The binder covers the side and edge of a set of β-strands in a DUF11 domain-containing protein from the Parcubacteria group. This surface combines an exposed phenylalanine, strand backbone available for hydrogen bonding, and neighbouring loops rich in small and polar residues, with glutamates on either flank. The binder is an 89-residue minibinder. Every complex described here is a computed model, and every binding outcome is a prediction drawn from those models rather than a measurement.

The target sequence: MTKTDHRAITRPGHVLTYEITVKNDGEGTVDDLVVTDTIPSLVAITRVSSGGFIEGRTITWSDIAISGGETLTFFVEVKVDKDASDGKSLVNSVKARSENKGLSDTDTDTTIVSIPGGVKAVTTTQPTSPIPVPVTAATGAGATSVASIVMGSLGLAISIKKYLI

The starting binder: MVETLEELLAALKANPDAEILEVPVSLDLAMELHFNIDSAPAFRAESKTDEDGEEYRVIIFRKNGFGPPERAFSIQRKIELIEEYLANQ

Folding the sequences together gives this model.
Amino acid sequence: MTKTDHRAITRPGHVLTYEITVKNDGEGTVDDLVVTDTIPSLVAITRVSSGGFIEGRTITWSDIAISGGETLTFFVEVKVDKDASDGKSLVNSVKARSENKGLSDTDTDTTIVSIPGGVKAVTTTQPTSPIPVPVTAATGAGATSVASIVMGSLGLAISIKKYLI
Amino acid sequence: MVETLEELLAALKANPDAEILEVPVSLDLAMELHFNIDSAPAFRAESKTDEDGEEYRVIIFRKNGFGPPERAFSIQRKIELIEEYLANQ
């Protein structure tokens, strides 16, 4: 039994519905949020939640206000082209941006095209080599104003997941 | 769990004095709202977890809307949008 998620499989002619979620992790309002969804080739866009402007393979929601702690949701429906080849990756890339606040975040979702009766294309994803971080944080305990991490900093977080037929 | 527009409309109308109303909704209803009805900024939605660890979706309504007043959609305005949509089905 296979449970579908953002690394699941699909088939030519099938429908994918993407759910995009943006959260303001800060306390202040972001009032110039732009959300961009870059749709992979080999699918056709069939529905976009209200306010999305489609240009080519890009969907943009602009001029959005999101208060601290709020979450917004957007939906995109696509249909996989009938002639998509076995083993192709459908990569959906999303970005949230506030120019006025200098904030951004991105996420991606990958779905593999699989044609019945073919070789299973699923492989176990191995972690890449960790990026070594020199961690000699010799910061004094006096900087323990740990509340400084709280800096109440404005942050945007975007994520994408999908629902398969 | 609210599963239909009619149920949602009833819940909104039943709570005229609420400053904030949180409505648990099905995925299908959330999709219908976001694809077909929200002609302005998207509805505010969150995922929450119940006592059994199961996730569910909530749409949050604020009496006078979210964001700046000139871009905010009140609960009453959202009721009107839903009613217009249902009348055109």

At the start, the binder's second helix lays L27, M31, H34 and F35 around the target's F75. Its second strand meets the target edge to edge, with a backbone hydrogen bond from binder A45 to target T71. Binder R44, R57 and R71 form salt bridges with target E70, E19 and D63, respectively. All edits are to the binder, and each step is made on, and compared with, the best design so far, called the reference.

The first step combines E46L, E55R and R57K, a change predicted to hurt binding. Position 46, on the second strand, only grazes the target before and after. On the third strand, K57 keeps the salt bridge to target E19 but trades a hydrogen bond with target Y163 for one with T73. The new R55 also reaches E19 and Y163, while bringing its positive charge close to the target's K161. That repulsion may offset the added contacts, though the three edits cannot be judged separately. The starting design remains the reference.

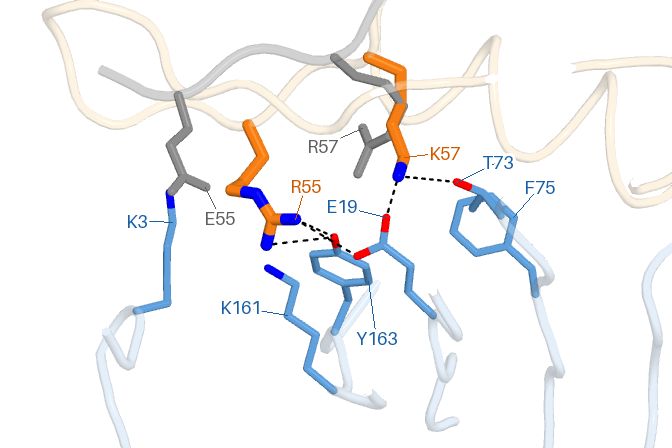
R57K and E55R near target E19, T73, K161 and Y163, with old side chains in gray, new ones in orange and target residues in blue. Here and below, any dashes link polar atoms that lie close in one sampled model; the text goes by what most predictions agree on, which may be fewer bonds.

Next comes F35Y, and the predicted verdict is neutral for binding. The phenylalanine, on the second helix, rests against target R47, V48, S49, F75 and V76. Tyrosine holds on to R47, V48 and F75, and its hydroxyl finds no hydrogen bond with the target. The shared aromatic ring seems to do the useful work, and the reference keeps phenylalanine.

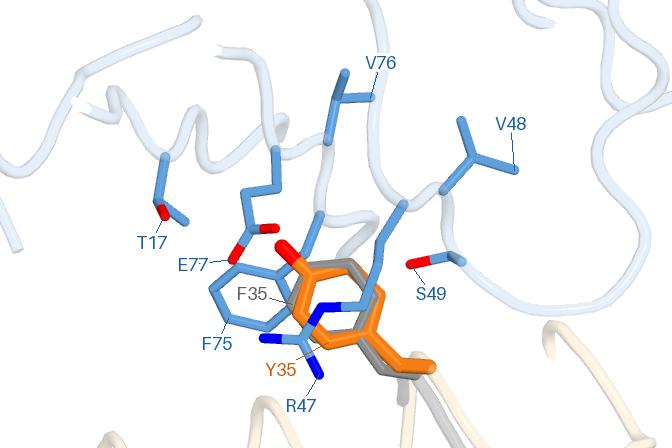
F35Y among target R47, V48, S49, F75 and V76.

Predicted affinity after F35Q, P68L and R71Y stands far below that of the reference. The variant cannot be placed reliably on the target, so only the old contacts offer clues. Glutamine replaces the ring at 35 with a flexible polar chain. In a binder loop, P68 no longer offers its ring to target A65, and tyrosine at 71 lacks the charge that pairs with target D63. Any of these could contribute, and none is kept.

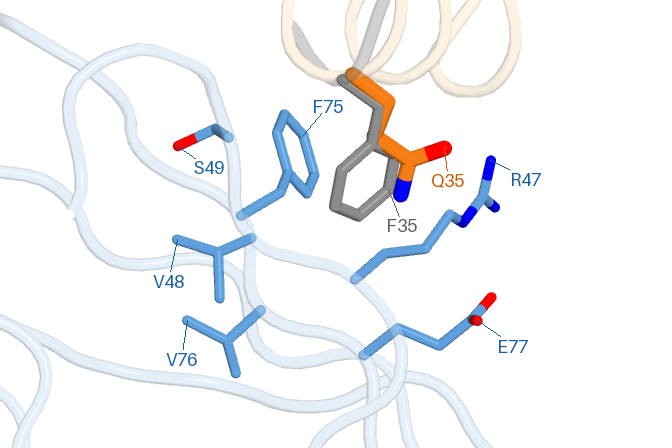
F35Q near target R47, V48, F75 and V76, with the variant laid onto the earlier design's pose.

When L27E and A30H are applied, contact with the target should weaken sharply. Both positions lie on the second helix, where L27 leans against target F75 and Y163 and A30 just brushes F75. The model settles on no dependable arrangement for the variant. A charge beside those aromatic rings, or a bulky histidine in place of a methyl group, could plausibly spoil the fit. The pair is dropped.

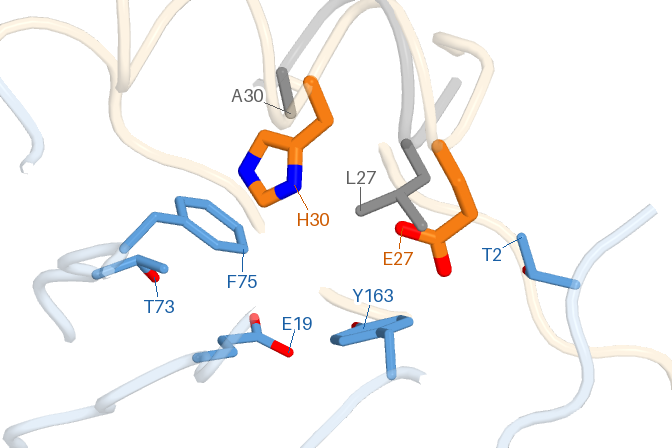
L27E and A30H near target F75 and Y163.

The combined A30V, M31L and F35L change is predicted to hurt binding badly, again leaving the binder's position uncertain. In the reference, all three residues face target F75, with M31 also touching T17. The replacements are all hydrophobic, which suggests that this patch cares about shape as well as greasiness: branched side chains fill space differently from a slender methionine or a flat ring. The reference is unchanged.

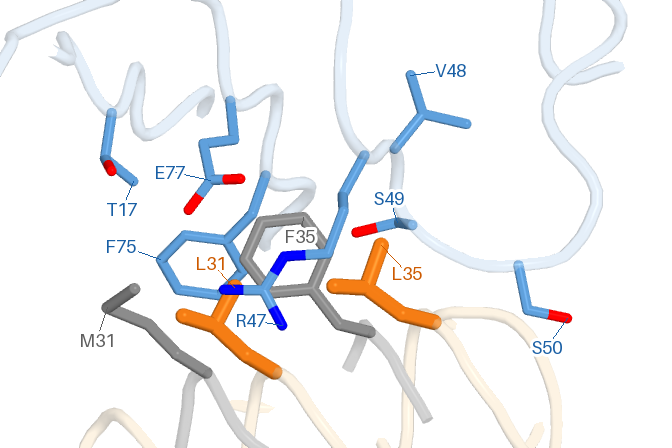
F35L and M31L near target T17, R47, V48 and F75.

For R44K, the computed verdict is destabilizing for binding. From the second strand, the arginine forms a salt bridge with target E70, lies against L72 and hydrogen-bonds to the backbone of A65. Lysine preserves the salt bridge and the packing but loses that hydrogen bond, and binder R71 loses its bond to the backbone of target D31. Small packing gains along the helix do not make up the difference. Arginine's broad guanidinium group probably matters because it can serve a carboxylate and a backbone carbonyl at once, so R44 stays.

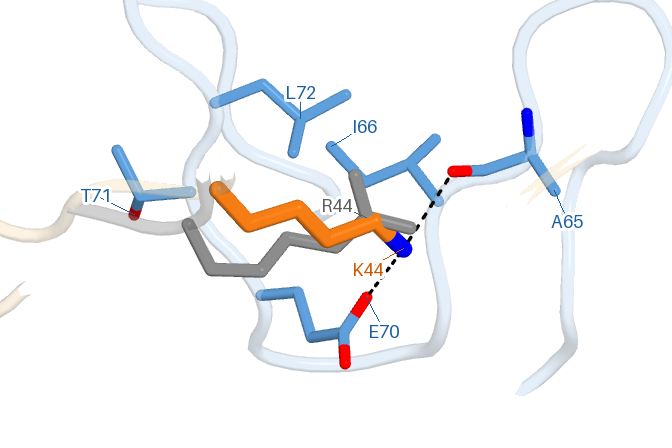
R44K beside target A65, E70 and L72.

After F35L and A42L, expected affinity falls far below the reference, and no trustworthy complex emerges. Leucine again takes away the ring at 35, while at loop position 42 it adds bulk where alanine only skims target L72. Every variant so far without an aromatic residue at 35 has fared very poorly, but each carries other edits, so the case is circumstantial. Both edits are discarded.

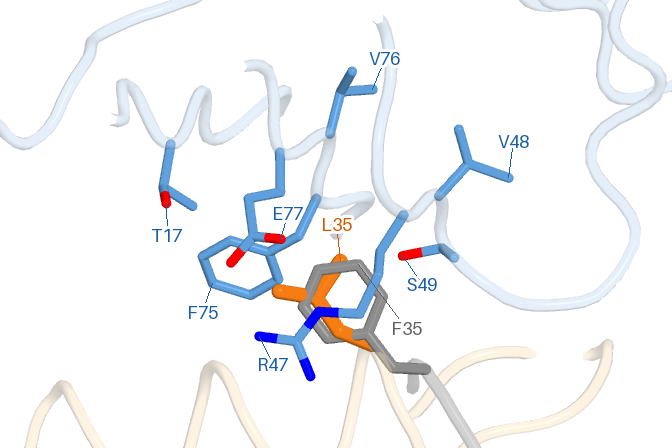
F35L among target R47, V48, F75 and V76.

With D38N, F66D and N88Q applied, the hold on the target should weaken. In the loop after the second helix, N38 still touches target S50 but lacks the backbone hydrogen bond that D38 makes. F66 rests against target E70, whereas D66 hardly reaches it and offers a negative charge to an acidic neighbour. Position 88, on the third helix, has no lasting contact either way. The two loop edits are the likelier causes, and the reference stands.

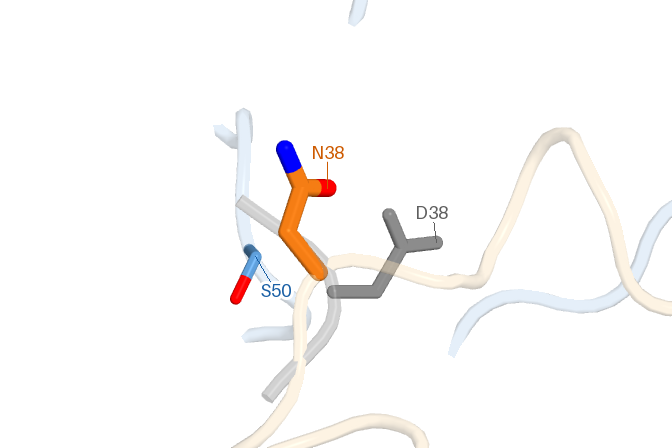
D38N next to target S50.

The L27Q, E55P and R57V change is predicted to hurt binding. Q27 hydrogen-bonds to target Y163 but leaves F75, and P55 settles against Y163. Valine at 57 gives up both the salt bridge to target E19 and the hydrogen bond to Y163. The binder shifts, picking up hydrogen bonds from its A45 to target T73 and from its S47 to target E19. These apparently do not repay the lost packing and charge pairing, and the edits are set aside.

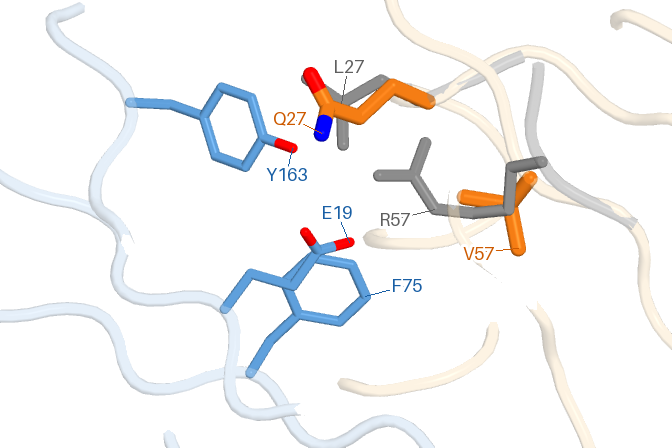
L27Q and R57V near target E19, F75 and Y163, with the old binder laid onto the new pose.

The next variant carries H34N, A42G and F43L, and its predicted verdict is stabilizing for binding. Asparagine at helix position 34 retains histidine's hydrogen bonds to target S50 and T73 and adds one to S49. G42 lies lightly along target L72, T73 and F74, and L43 gains a backbone hydrogen bond with T73, extending the strand pairing. Binder P41 also comes to rest on target W61. Smaller residues may let the backbones approach more closely, although no single edit can claim the gain. All three enter the new reference.

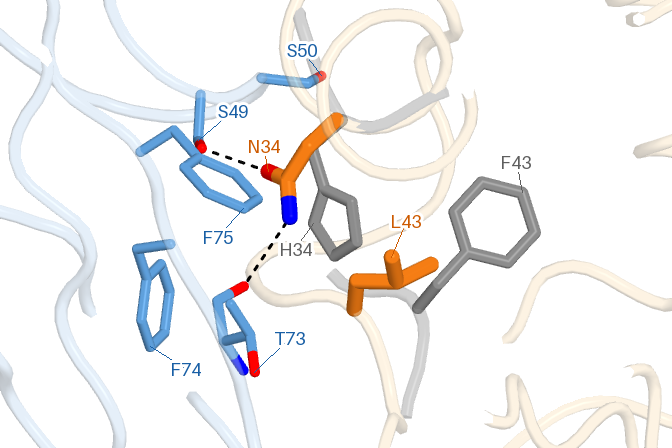
H34N and F43L near target S49, S50, T73 and F75.

Modelled affinity after L27F and F66L stands below that of this reference. F27 keeps leucine's contacts with target F75 and Y163 and adds T17, but neighbouring binder M31 loses touch with Y163. L66 no longer reaches target E70, and binder R71 loses its hydrogen bond to the backbone of target D63. The cost may come from a looser loop around 66 or from crowding at 27. Neither edit is retained.

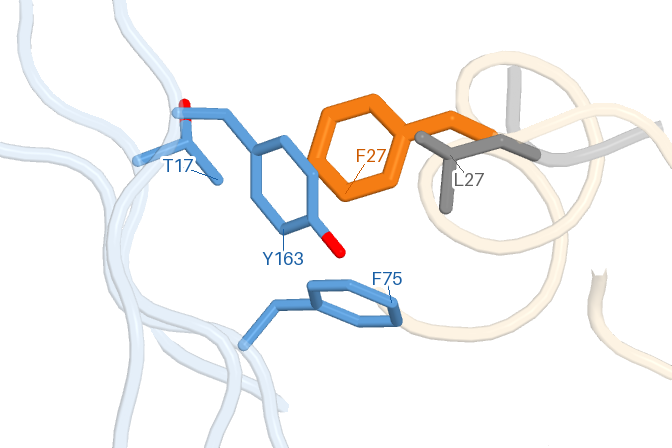
L27F beside target T17, F75 and Y163.

When N34D, I37P and R57H are applied, the interaction should weaken greatly. D34 still hydrogen-bonds to target S49, but the bonds to the backbones of S50 and T73 disappear. Unlike asparagine, aspartate has no side-chain hydrogen to donate to a carbonyl. P37 presses more closely on target S50, and H57 reduces the salt bridge with target E19 to a hydrogen bond. The binder also shifts, and its P41 leaves target W61. The damage may well be shared among the edits, and all are dropped.

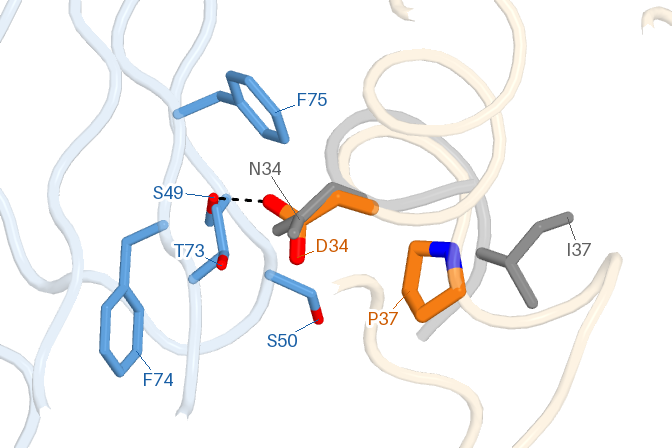
N34D and I37P near target S49, S50 and T73.

The D38P and P41K change is predicted to help binding. Both sit in the loop between the second helix and second strand. P38 gives up a hydrogen bond to target S50, and binder N34 loses its bond to target T73. K41 leaves target W61, but stays against I64 and gains a hydrogen bond to the backbone of S62. The contacts alone do not explain the improvement; moving the proline may favor a loop shape that suits the target. Both edits are carried forward.

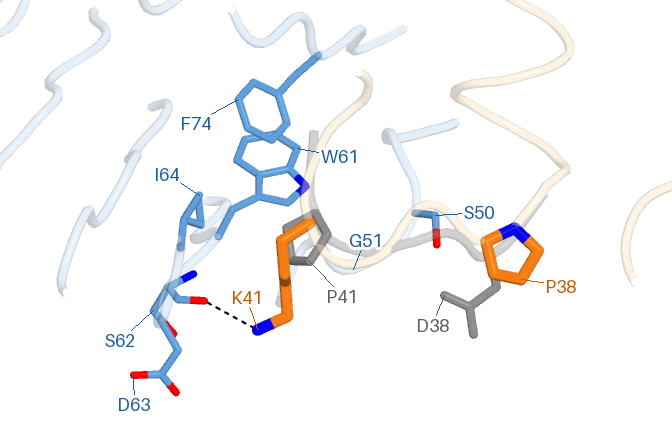
P41K and D38P near target S50, W61, S62 and I64.

For A45D, the modelled verdict is stabilizing for binding. Aspartate preserves the backbone pairing with target T71 and adds a hydrogen bond to T73, whose hydroxyl is a natural partner for a carboxylate. It also sits near the like-charged target E19, and the salt bridge between binder E55 and target K161, present in the reference, disappears. The new hydrogen bond appears to outweigh these costs, and D45 joins the reference.

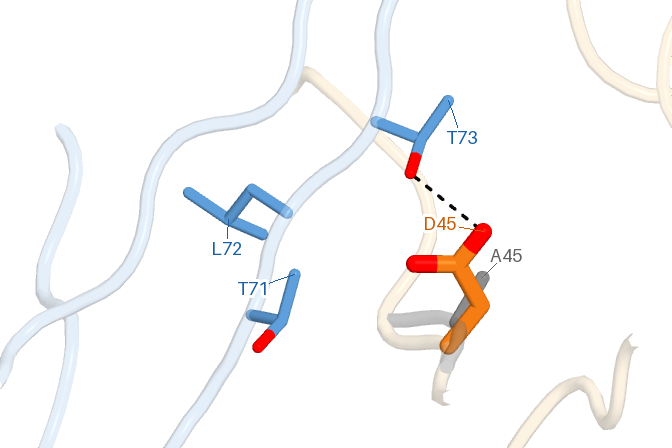
A45D beside target T71, L72 and T73.

Predicted affinity after M31S stands far below that of the reference. Methionine spans target T17 and F75, while the short, polar serine touches only F75. Binder A30 also loses its packing against that ring. Since this edit comes alone, it is good evidence that position 31 matters, probably because a long nonpolar chain fills the space beside F75. Methionine stays.

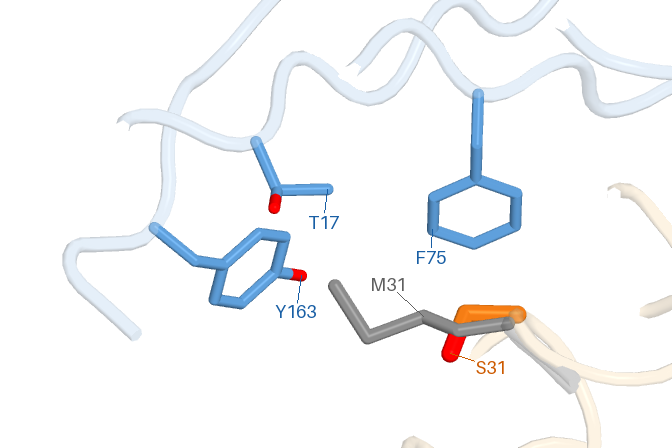
M31S near target T17 and F75.

When P38A is applied, contact with the target should weaken. Alanine restores a backbone hydrogen bond to target S50 that proline, lacking an amide hydrogen, cannot donate. Yet binder K41 slips off target I64, and binder A30 off target F75. Proline's likely value is therefore in shaping the loop for its neighbours, and the reference keeps it.

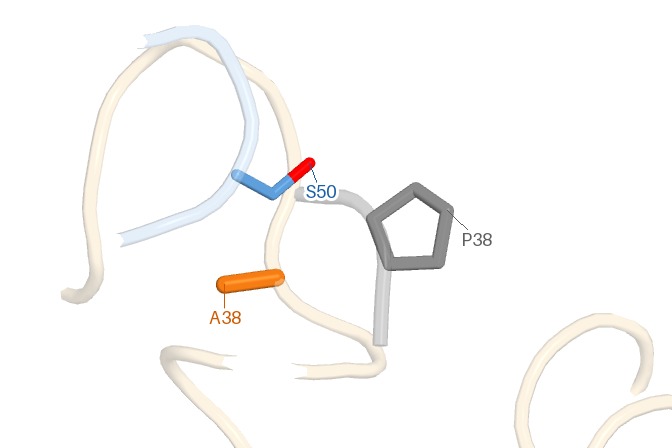
P38A next to target S50.

The best design overall is the one reached with A45D, carrying H34N, D38P, P41K, A42G, F43L and A45D. It is predicted to bind far better than the starting design, with a confidently modelled interface.

Its sequence: MVETLEELLAALKANPDAEILEVPVSLDLAMELNFNIPSAKGLRDESKTDEDGEEYRVIIFRKNGFGPPERAFSIQRKIELIEEYLANQ

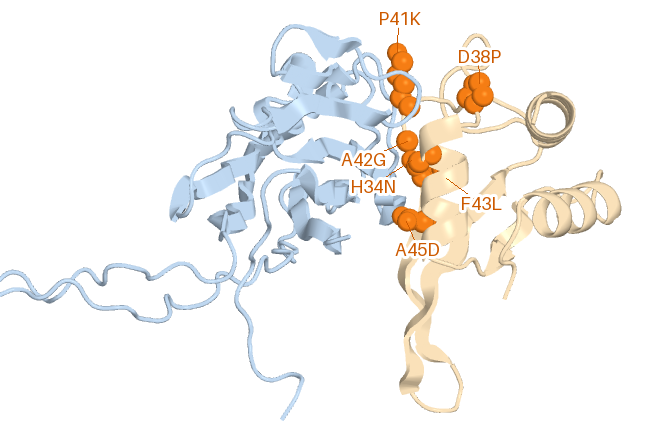
The whole final complex, with the target in pale blue, the binder in pale orange and side chains that differ from the start as orange spheres.

The predictions favor a binder that surrounds the target's F75 with well-fitted nonpolar side chains: leucine at 27, a small alanine at 30, methionine at 31 and an aromatic ring at 35, where phenylalanine and tyrosine do about equally well. The evidence is most direct at 31, since the edits at 27 and 30, and those removing the ring at 35, all come in combinations.

Along the strand edge, the models favor backbone pairing from binder 43 and 45 to target T73 and T71, with aspartate at 45 adding a hydrogen bond. Asparagine at 34, glycine at 42 and leucine at 43 are favored as a group, as are proline at 38 and lysine at 41. On the flanks, the best design keeps arginine at 44 for target E70 and A65, arginine at 57 for target E19, phenylalanine at 66 against target E70, and arginine at 71 beside target D63.

The predictions argue against a short polar residue at 31, lysine at 44 and alanine at 38. More tentatively, they disfavor charge or extra bulk beside target F75, a non-aromatic residue at 35, and losing the positive partner for target E19.